Interviewer: The target is a bactofilin family protein from Alistipes, possibly just one domain of it, and the binder is a nanobody.

Target sequence: MKLFSKEESYISAKMRLYGDVETDADISIDGYIRGNVRSKKNVMLGASAHFEGNIESDTAMICGYFKGSITTKRIIEVRTPAVVIGDLISDSVRVESGVAIQGKIQAKTIQKDSSAEVRMVAEEELASAALAEAYAAEE

Starting nanobody: QVQLVESGGGLVRTGGSLRLSCAASGSISSLSTFKWYRQAPGLQREWIATINPSGTAYYASSVEGRFTGSRENEETVYLYLNNLEPEDTAVYYCEVFVLSEFRDYWGQGTQVTVSS

Predicted starting complex, target first:
Amino acid sequence: MKLFSKEESYISAKMRLYGDVETDADISIDGYIRGNVRSKKNVMLGASAHFEGNIESDTAMICGYFKGSITTKRIIEVRTPAVVIGDLISDSVRVESGVAIQGKIQAKTIQKDSSAEVRMVAEEELASAALAEAYAAEE
Amino acid sequence: QVQLVESGGGLVRTGGSLRLSCAASGSISSLSTFKWYRQAPGLQREWIATINPSGTAYYASSVEGRFTGSRENEETVYLYLNNLEPEDTAVYYCEVFVLSEFRDYWGQGTQVTVSS
């Protein structure tokens, strides 16, 4: 029997969790969560996952359905077949071609494949002001 | 150092079938998620399937019902391609994302060519 000895936690596709998860380790999520996840390390939301709420971590890889807010210190990467509704806040955000994001991206660096379809909240003024204000406050 | 090797590509006629395999070498977690992508000439890479740690597979709508993914073990996954059409002609890639490294590993790809 294999244990999670590599400092990884796993929420399987058959699990439904209502509430908050806090961990010092990496966590990989394939199931349903309604609540908050805080990790000191890396978070992966797999293709089968459905998450509603907030994620806070060092990095995040998002491949499933997410609604809410993701805040990471280093990077948020969003890949097919992800659907993201809400806000992505990080130093760096990378978006794969073909994903859909409806909301705000607040980052110092935003990388997307040349044909990535990113649907931001339509007010350019709002998105620009939010990014500038966030970085100004952190100076 | 994870190396991925795809195999099983080839030339088949319309309506034919193929089984692709992807084998990982090196140290890989039982919690690893494998994905299949394909890229036709002149087009962007397209996600096709994801196989999670439990072996459950999820598919793009363009291939659902015709393609089946499965997981033999922690290091090996398959993609069964059925009822192939000329539009399925592409190089097929497997990918694994290693969360602790926040890093992808990609195979070199295997060519699938479907003739009419």
């Amino acid at each position: 029997m294999k244990l999670f000895s590599k400092e990884e936690s796993y929420i399987s596709a058959k699990m439904r969790l209502y509430g908050d998860v806090e961990t010092d380790a990496d966590i990989s999520i394939d199931g349903y969560i309604r609540g908050n996840v805080r990790s000191k390390k890396n978070v992966m939301l797999g293709a089968s996952a459905h998450f509603e709420g907030n994620i806070e971590s060092d990095t995040a890889m998002i491949c499933g359905y997410f609604k809410g807010s993701i805040t990471t210190k280093r990077i948020i990467e969003v890949r097919t077949p992800a659907v993201v509704i809400g806000d992505l806040i990080s130093d760096s955000v990378r978006v794969e071609s073909g994903v859909a994001i409806q909301g705000k991206i607040q980052a110092k660096t935003i990388q997307k494949d040349s044909s990535a379809e990113v649907r931001m909240v339509a007010e350019e003024e709002l998105a620009s002001a939010a990014l500038a204000e966030a970085y100004a406050a952190e100076e | 150092q994870v190396q991925l090797v795809e195999s099983g590509g080839g030339l088949v006629r319309t309506g034919g079938s193929l089984r692709l395999s992807c084998a990982a070498s090196g140290s890989i977690s039982s919690l690893s998620t494998f994905k299949w992508y394909r890229q036709a000439p002149g087009l962007q890479r397209e996600w096709i399937a994801t196989i999670n740690p439990s072996g459950t597979a999820y598919y793009a709508s363009s291939v659902e019902g015709r393609f089946t993914g499965s997981r033999e073990n922690e290091e090996t996954v398959y993609l069964y391609l059925n009822n192939l059409e000329p539009e399925d002609t592409a190089v097929y890639y497997c990918e694994v994302f290693v969360l602790s490294e926040f890093r992808d590993y990609w195979g070199q790809g295997t060519q699938v060519t479907v003739s009419s």

What is the site like?

Designer: It spans several strands and their neighboring loops, mixing hydrophobic, polar and charged side chains. All structures and outcomes here are computed predictions, not experimental measurements. Numbering runs sequentially along each chain, without an antibody scheme. Each mutant is compared with the template, the best design so far. Initially that is the starting nanobody, which has no reliable placement on the target.

Interviewer: What does Ser100 to Met do in the binder's CDR3 loop?

Designer: It is predicted to weaken binding. Neither version can be placed with confidence, so contacts offer no explanation.

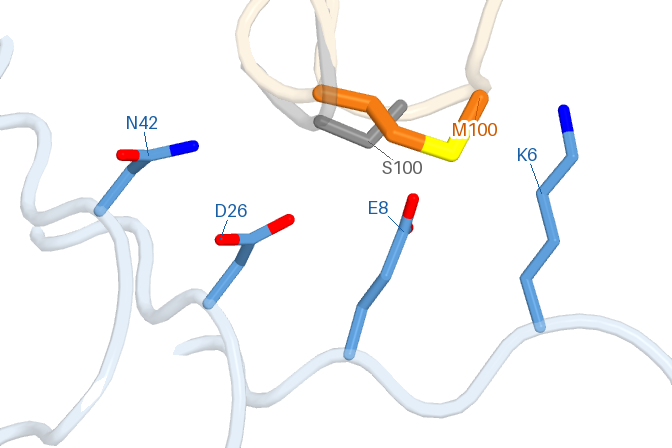
Ser100 to Met, with the old side chain gray, the new one orange, and target Lys6, Glu8, Asp26 and Asn42 blue. Dashes in these pictures mark polar contacts in a single prediction; some don't hold up in repeat predictions, and the text doesn't count them.

Interviewer: And Tyr58 to Lys in CDR2, together with Ser100 to Met?

Designer: Predicted binding is greatly improved, and this mutant becomes the template. The nanobody now has a defined position, with Lys58 against target Ala47 and Met100 grazing target Asp26 and Asn42. Since Met100 alone is disfavored, Lys58 appears to make the difference, at least in its company.

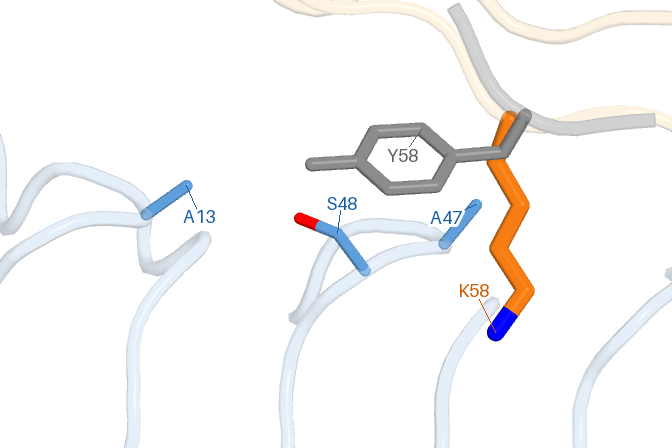
Tyr58 to Lys, with target Ala13, Ala47 and Ser48.

Interviewer: What about Lys58 to Met?

Designer: The predicted effect is strongly negative. Lys58 rests on target Ala47, whereas the mutant has no dependable placement. Methionine is similarly long and flexible, which suggests that lysine's charged, hydrogen-bonding tip matters.

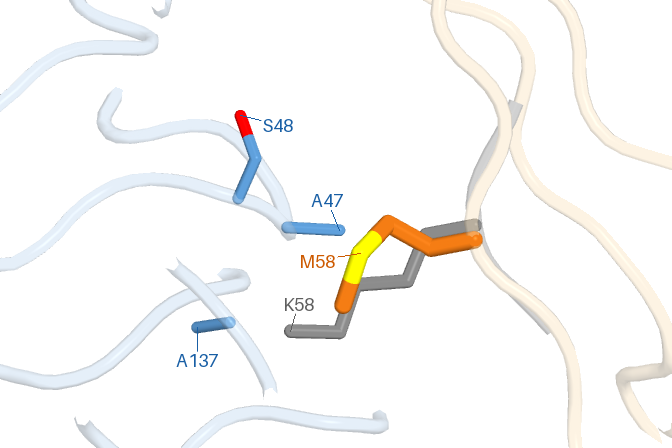
Lys58 to Met, with target Ala47, Ser48 and Ala137.

Interviewer: How does Ser54 to Asp fare in CDR2?

Designer: It is predicted to boost binding and is carried forward. Serine packs against target Tyr10 and hydrogen-bonds to it. Aspartate keeps the packing, bonds to Tyr10 through its backbone, and adds a hydrogen bond to the backbone of target Ala13. That may outweigh two apparent costs: it sits near the like-charged target Asp30, and binder Asn52 loses its hydrogen bond to that residue.

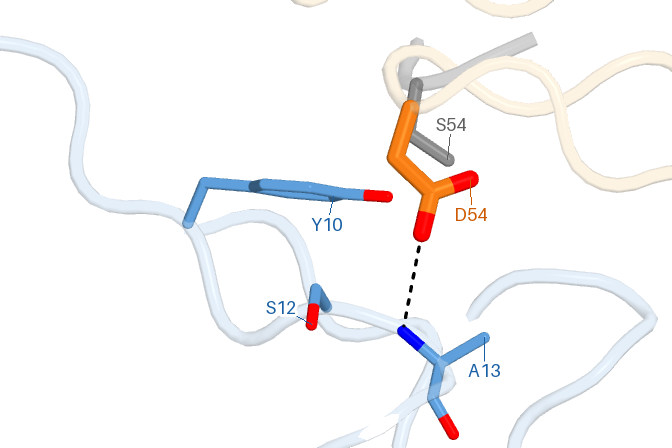
Ser54 to Asp, with target Tyr10, Ser12 and Ala13.

Interviewer: What happens with Phe102 to Ser in CDR3?

Designer: Predicted binding is sharply reduced. The phenylalanine ring covers target Thr59, Ala60, Met61 and Ile75, while serine only brushes target Asn42 and Thr59. A small polar side chain probably leaves this largely hydrophobic patch uncovered.

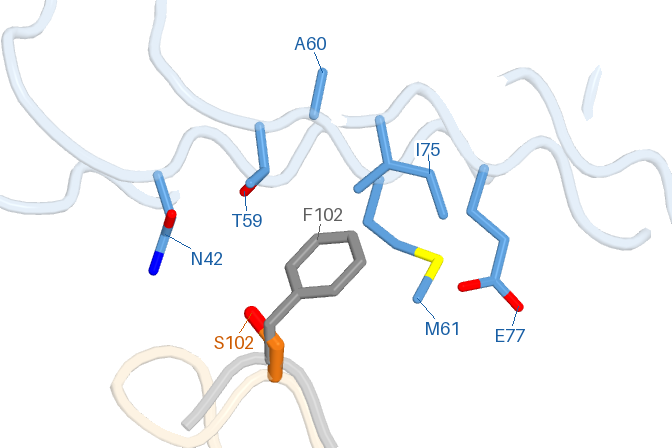
Phe102 to Ser, with target Thr59, Ala60, Met61 and Ile75.

Interviewer: And Lys58 to His in CDR2?

Designer: The calculation strongly disfavors it. Histidine still lies against target Ala47, but lacks the hydrogen bond that lysine makes to its backbone in this template. The shorter, stiffer side chain may not reach. Binder Lys35 is also no longer close to the like-charged target Arg79, which evidently does not compensate.

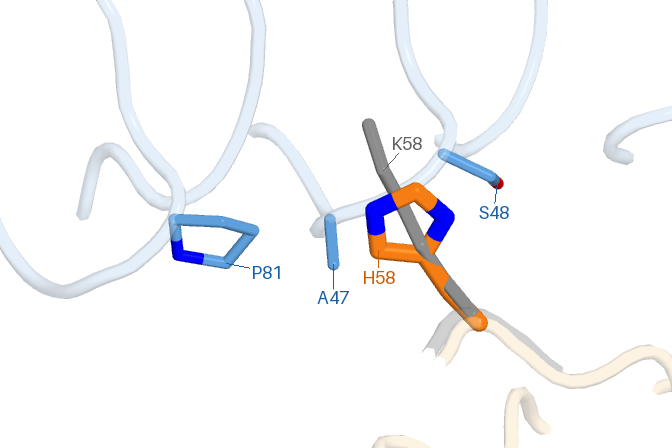
Lys58 to His, with target Ala47, Ser48 and Pro81.

Interviewer: What does Leu99 to Met do in CDR3?

Designer: It is predicted to diminish binding. Leucine contacts target Asp26, Ser28, Asn42 and Met44, and its backbone hydrogen-bonds to Asn42. Methionine keeps all this and also reaches target Glu8 and Ile27, so the contacts do not explain the result. Touching more residues need not mean a better fit.

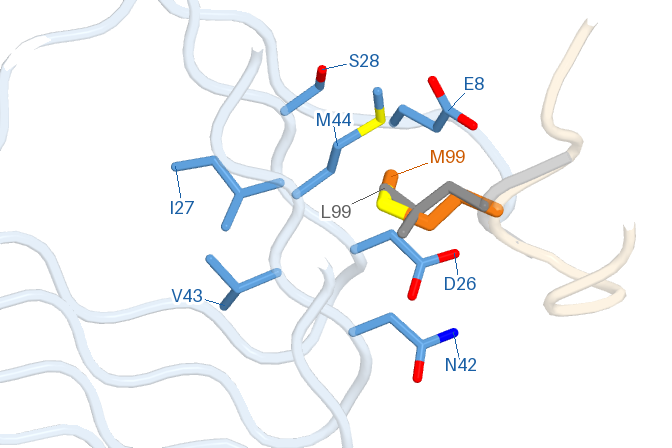
Leu99 to Met, with target Glu8, Asp26, Ile27, Ser28, Asn42 and Met44.

Interviewer: How about Asn52 to Tyr in CDR2?

Designer: This is predicted to weaken binding greatly. Asparagine sits against target Asp30 and hydrogen-bonds to target Ser48, but with tyrosine the nanobody's position becomes uncertain. The ring may be too bulky for this polar spot.

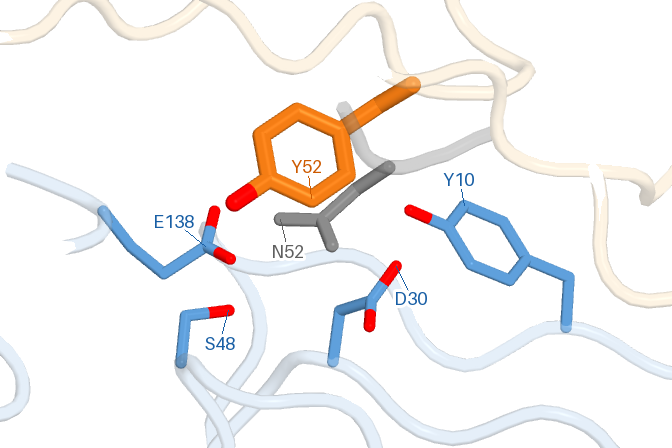
Asn52 to Tyr, with target Tyr10, Asp30 and Ser48.

Interviewer: What about Ser29 to Thr in CDR1 with Glu95 to Arg in CDR3?

Designer: The pair is heavily disfavored by the calculation. In the template, Ser29 hydrogen-bonds to target Glu8 and Glu95 forms a salt bridge with target Arg79. The mutant cannot be placed reliably. Putting a positive charge opposite Arg79 is a plausible cause, but neither mutation is tested alone.

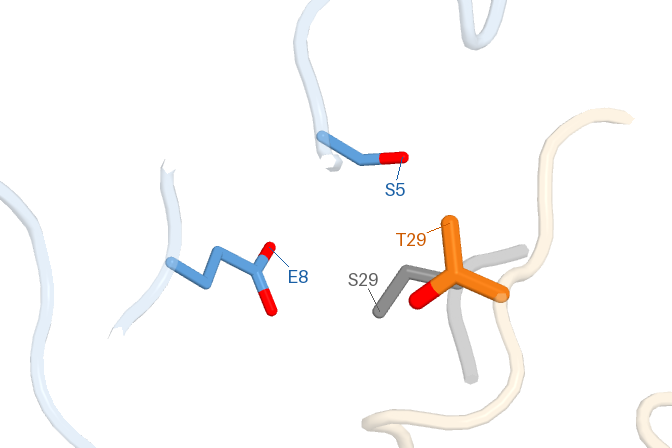
Ser29 to Thr, overlaid on the template's pose, with target Ser5 and Glu8.

Interviewer: And Leu31 to His in CDR1, paired with Asn52 to Tyr?

Designer: Predicted binding is much reduced. Leu31 touches target Glu8 and Tyr10, while histidine keeps only Tyr10. Tyr52 merely skims target Ala47 and Ser48, without asparagine's hydrogen bond. The nanobody shifts: its Leu99 gains target Val43, but its Thr33 leaves target Met44 and its framework Trp47 leaves target Thr80 and Pro81. Tyr52 is already disfavored alone, so histidine's share is unclear.

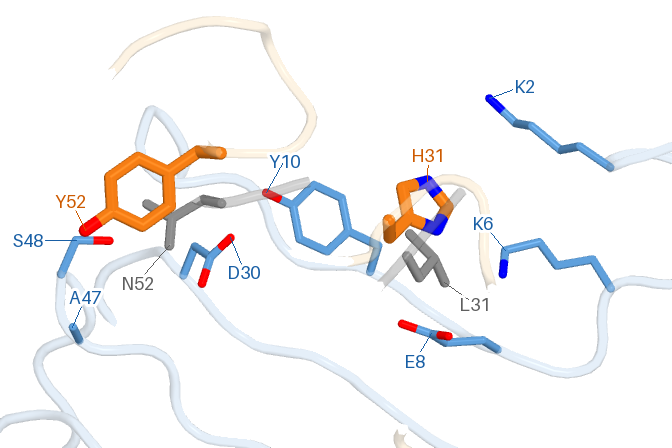
Leu31 to His and Asn52 to Tyr, with target Glu8, Tyr10, Asp30, Ala47 and Ser48.

Interviewer: What comes of Ser27 to Asn in CDR1 with Asp104 to Ala in CDR3?

Designer: The predicted effect is positive, and both enter the template. Ser27 hydrogen-bonds to the backbone of target Met1, whereas Asn27 has no lasting contact. Asp104 forms a salt bridge with target Arg79 but lies near the negative target Glu77. Alanine gives up both interactions and only grazes Arg79. Elsewhere, binder Tyr37 gains a hydrogen bond to Arg79, and binder Asp54 loses its bond to target Ala13. Less repulsion and the new bond may explain the gain, though neither mutation can be credited separately.

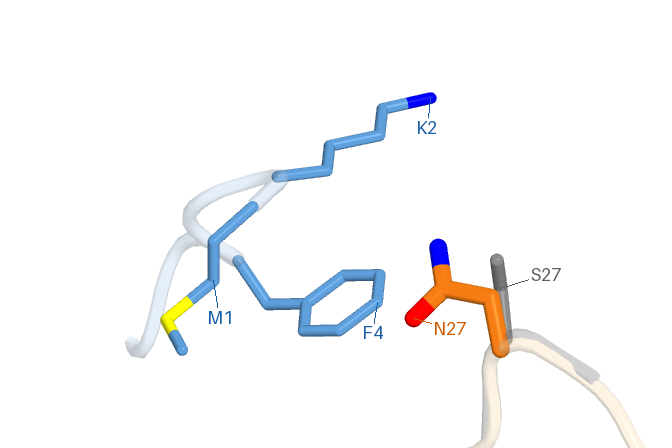
Ser27 to Asn, with target Met1, Lys2 and Phe4.

Interviewer: How about Asn52 to Arg in CDR2 with Glu95 to Tyr in CDR3?

Designer: Together they are predicted to diminish binding severely, and no trustworthy placement remains. They replace both the asparagine that bonds to target Ser48 and the glutamate that pairs with target Arg79. Either loss could be responsible.

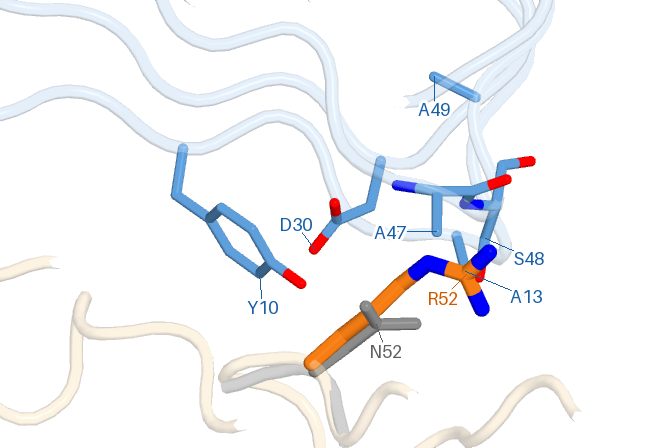
Asn52 to Arg, overlaid on the template's pose, with target Tyr10, Asp30, Ala47 and Ser48.

Interviewer: What about Thr33 to Tyr and Lys35 to Leu, both in CDR1?

Designer: They are predicted to strengthen binding, and both are kept. Threonine touches target Met44. Tyrosine retains that, extends to target Ser28 and Asp30, and hydrogen-bonds to Asp30. Leu35 just brushes target Arg79, removing a positive charge beside it but giving up lysine's bond to the backbone of target Thr80. Binder Asp54 and Leu99 gain packing on target Tyr10 and Val43 respectively, while binder Lys58 loses its bond to target Ala47. Broader coverage and less repulsion could both contribute.

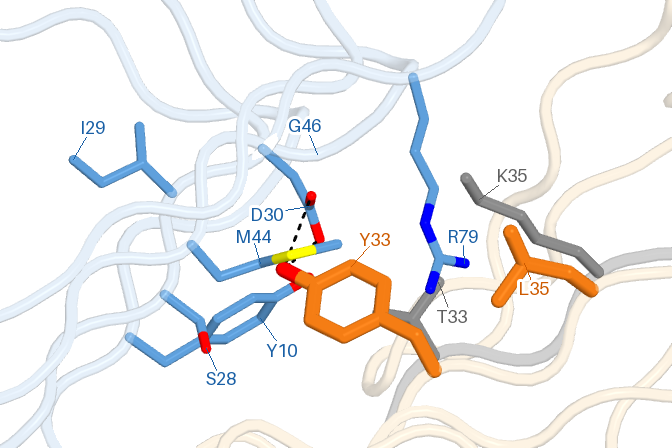
Thr33 to Tyr and Lys35 to Leu, with target Ser28, Asp30, Met44 and Arg79.

Interviewer: And Thr56 to Arg in CDR2?

Designer: Predicted binding is essentially unchanged, so the template keeps threonine, which lightly touches target Ala13 and Lys14. Arginine packs against Lys14 but brings a like charge close to it, and the two effects may cancel.

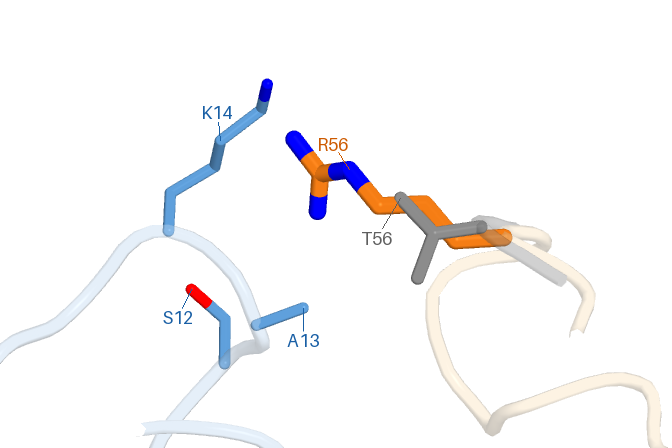
Thr56 to Arg, with target Ser12, Ala13 and Lys14.

Interviewer: What happens when Thr56 to Asn accompanies Phe97 to Pro in CDR3?

Designer: The predicted effect is large and negative. Asn56 skims the same residues as threonine. Phe97 lies across target Met44 and Met61, but proline reaches only Met61. Nearby, binder Leu99 trades target Asp26 and Val43 for Met61, binder Tyr33 gains target Gly46, and binder Asp54 approaches the like-charged target Asp30. Losing the aromatic ring and constraining the backbone seems the likelier cause, though it is not isolated.

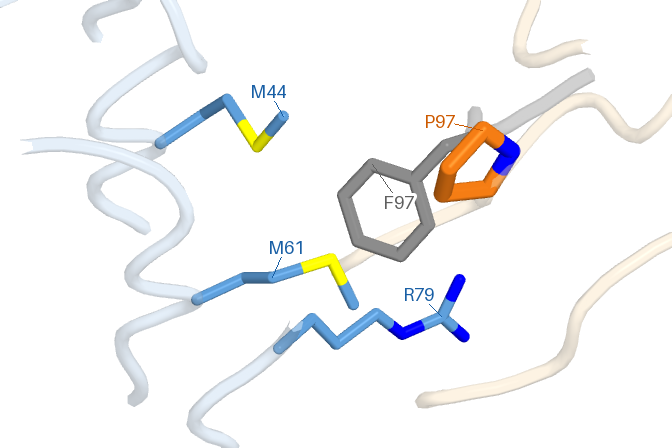
Phe97 to Pro, with target Met44, Met61 and Arg79.

Interviewer: How does Leu99 to Pro fare in CDR3?

Designer: It is disfavored by the calculation. Proline preserves the backbone hydrogen bond to target Asn42 and the contact with target Met44, but loses leucine's packing on target Asp26, Asn42 and Val43. Binder Ser29 also loses its bond to target Glu8. Proline probably fills this space less well.

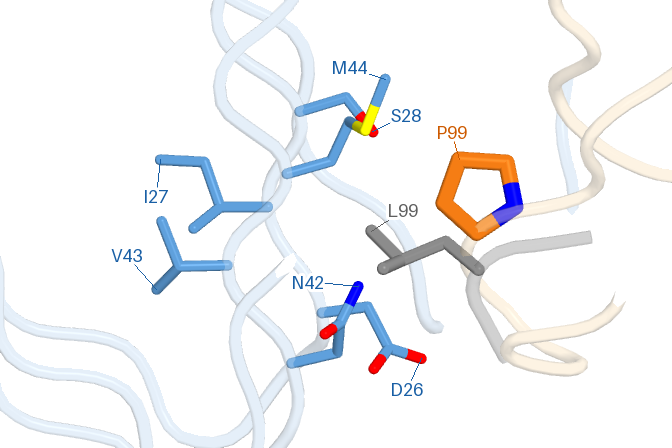
Leu99 to Pro, with target Asp26, Asn42, Val43 and Met44.

Interviewer: Which design is best overall?

Designer: It is the template carrying Ser27 to Asn, Thr33 to Tyr, Lys35 to Leu, Ser54 to Asp, Tyr58 to Lys, Ser100 to Met and Asp104 to Ala. Its predicted binding is greatly improved over the start, and its interface is modelled with confidence.

Final sequence: QVQLVESGGGLVRTGGSLRLSCAASGNISSLSYFLWYRQAPGLQREWIATINPDGTAKYASSVEGRFTGSRENEETVYLYLNNLEPEDTAVYYCEVFVLMEFRAYWGQGTQVTVSS

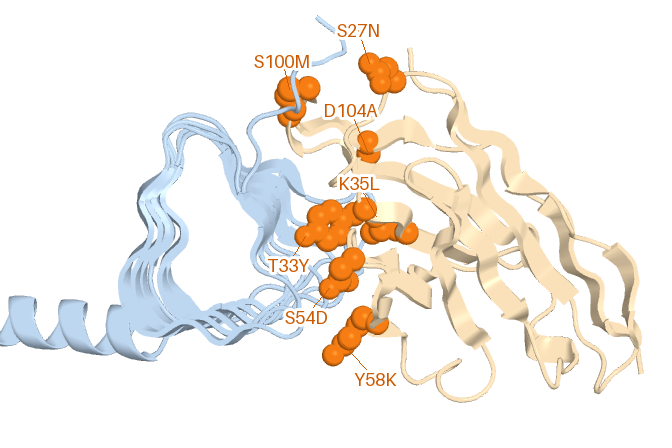
The whole final complex, with the target pale blue, the binder pale orange, and side chains that differ from the start as orange spheres.

Interviewer: So what does this target want from a binder?

Designer: The predictions favor hydrophobic CDR3 side chains over the target's strands: Phe97 on target Met44 and Met61, Leu99 around target Val43 and Met44, and Phe102 on the patch containing target Met61 and Ile75. The backbones of binder Leu99 and Met100 add hydrogen bonds to target Asn42.

Around that core, they favor a compact polar Asn52 bonding to target Ser48, Asp54 by target Tyr10, and Lys58 against target Ala47. Tyr33 bonding to target Asp30, Glu95 pairing with target Arg79, and neutral residues at binder positions 35 and 104 also appear favored, though that evidence comes from paired mutations. Binder Ser29, Leu31 and Pro53 cover target Glu8 and Tyr10, while binder Trp47 rests on target Thr80 and Pro81.

In the binder, the predictions argue against shrinking the CDR3 aromatics, proline at 97 or 99, methionine at 99, bulky residues at 52, and replacing Lys58 or Glu95. They favor side chains that match the local shape and charge over those that simply add contacts.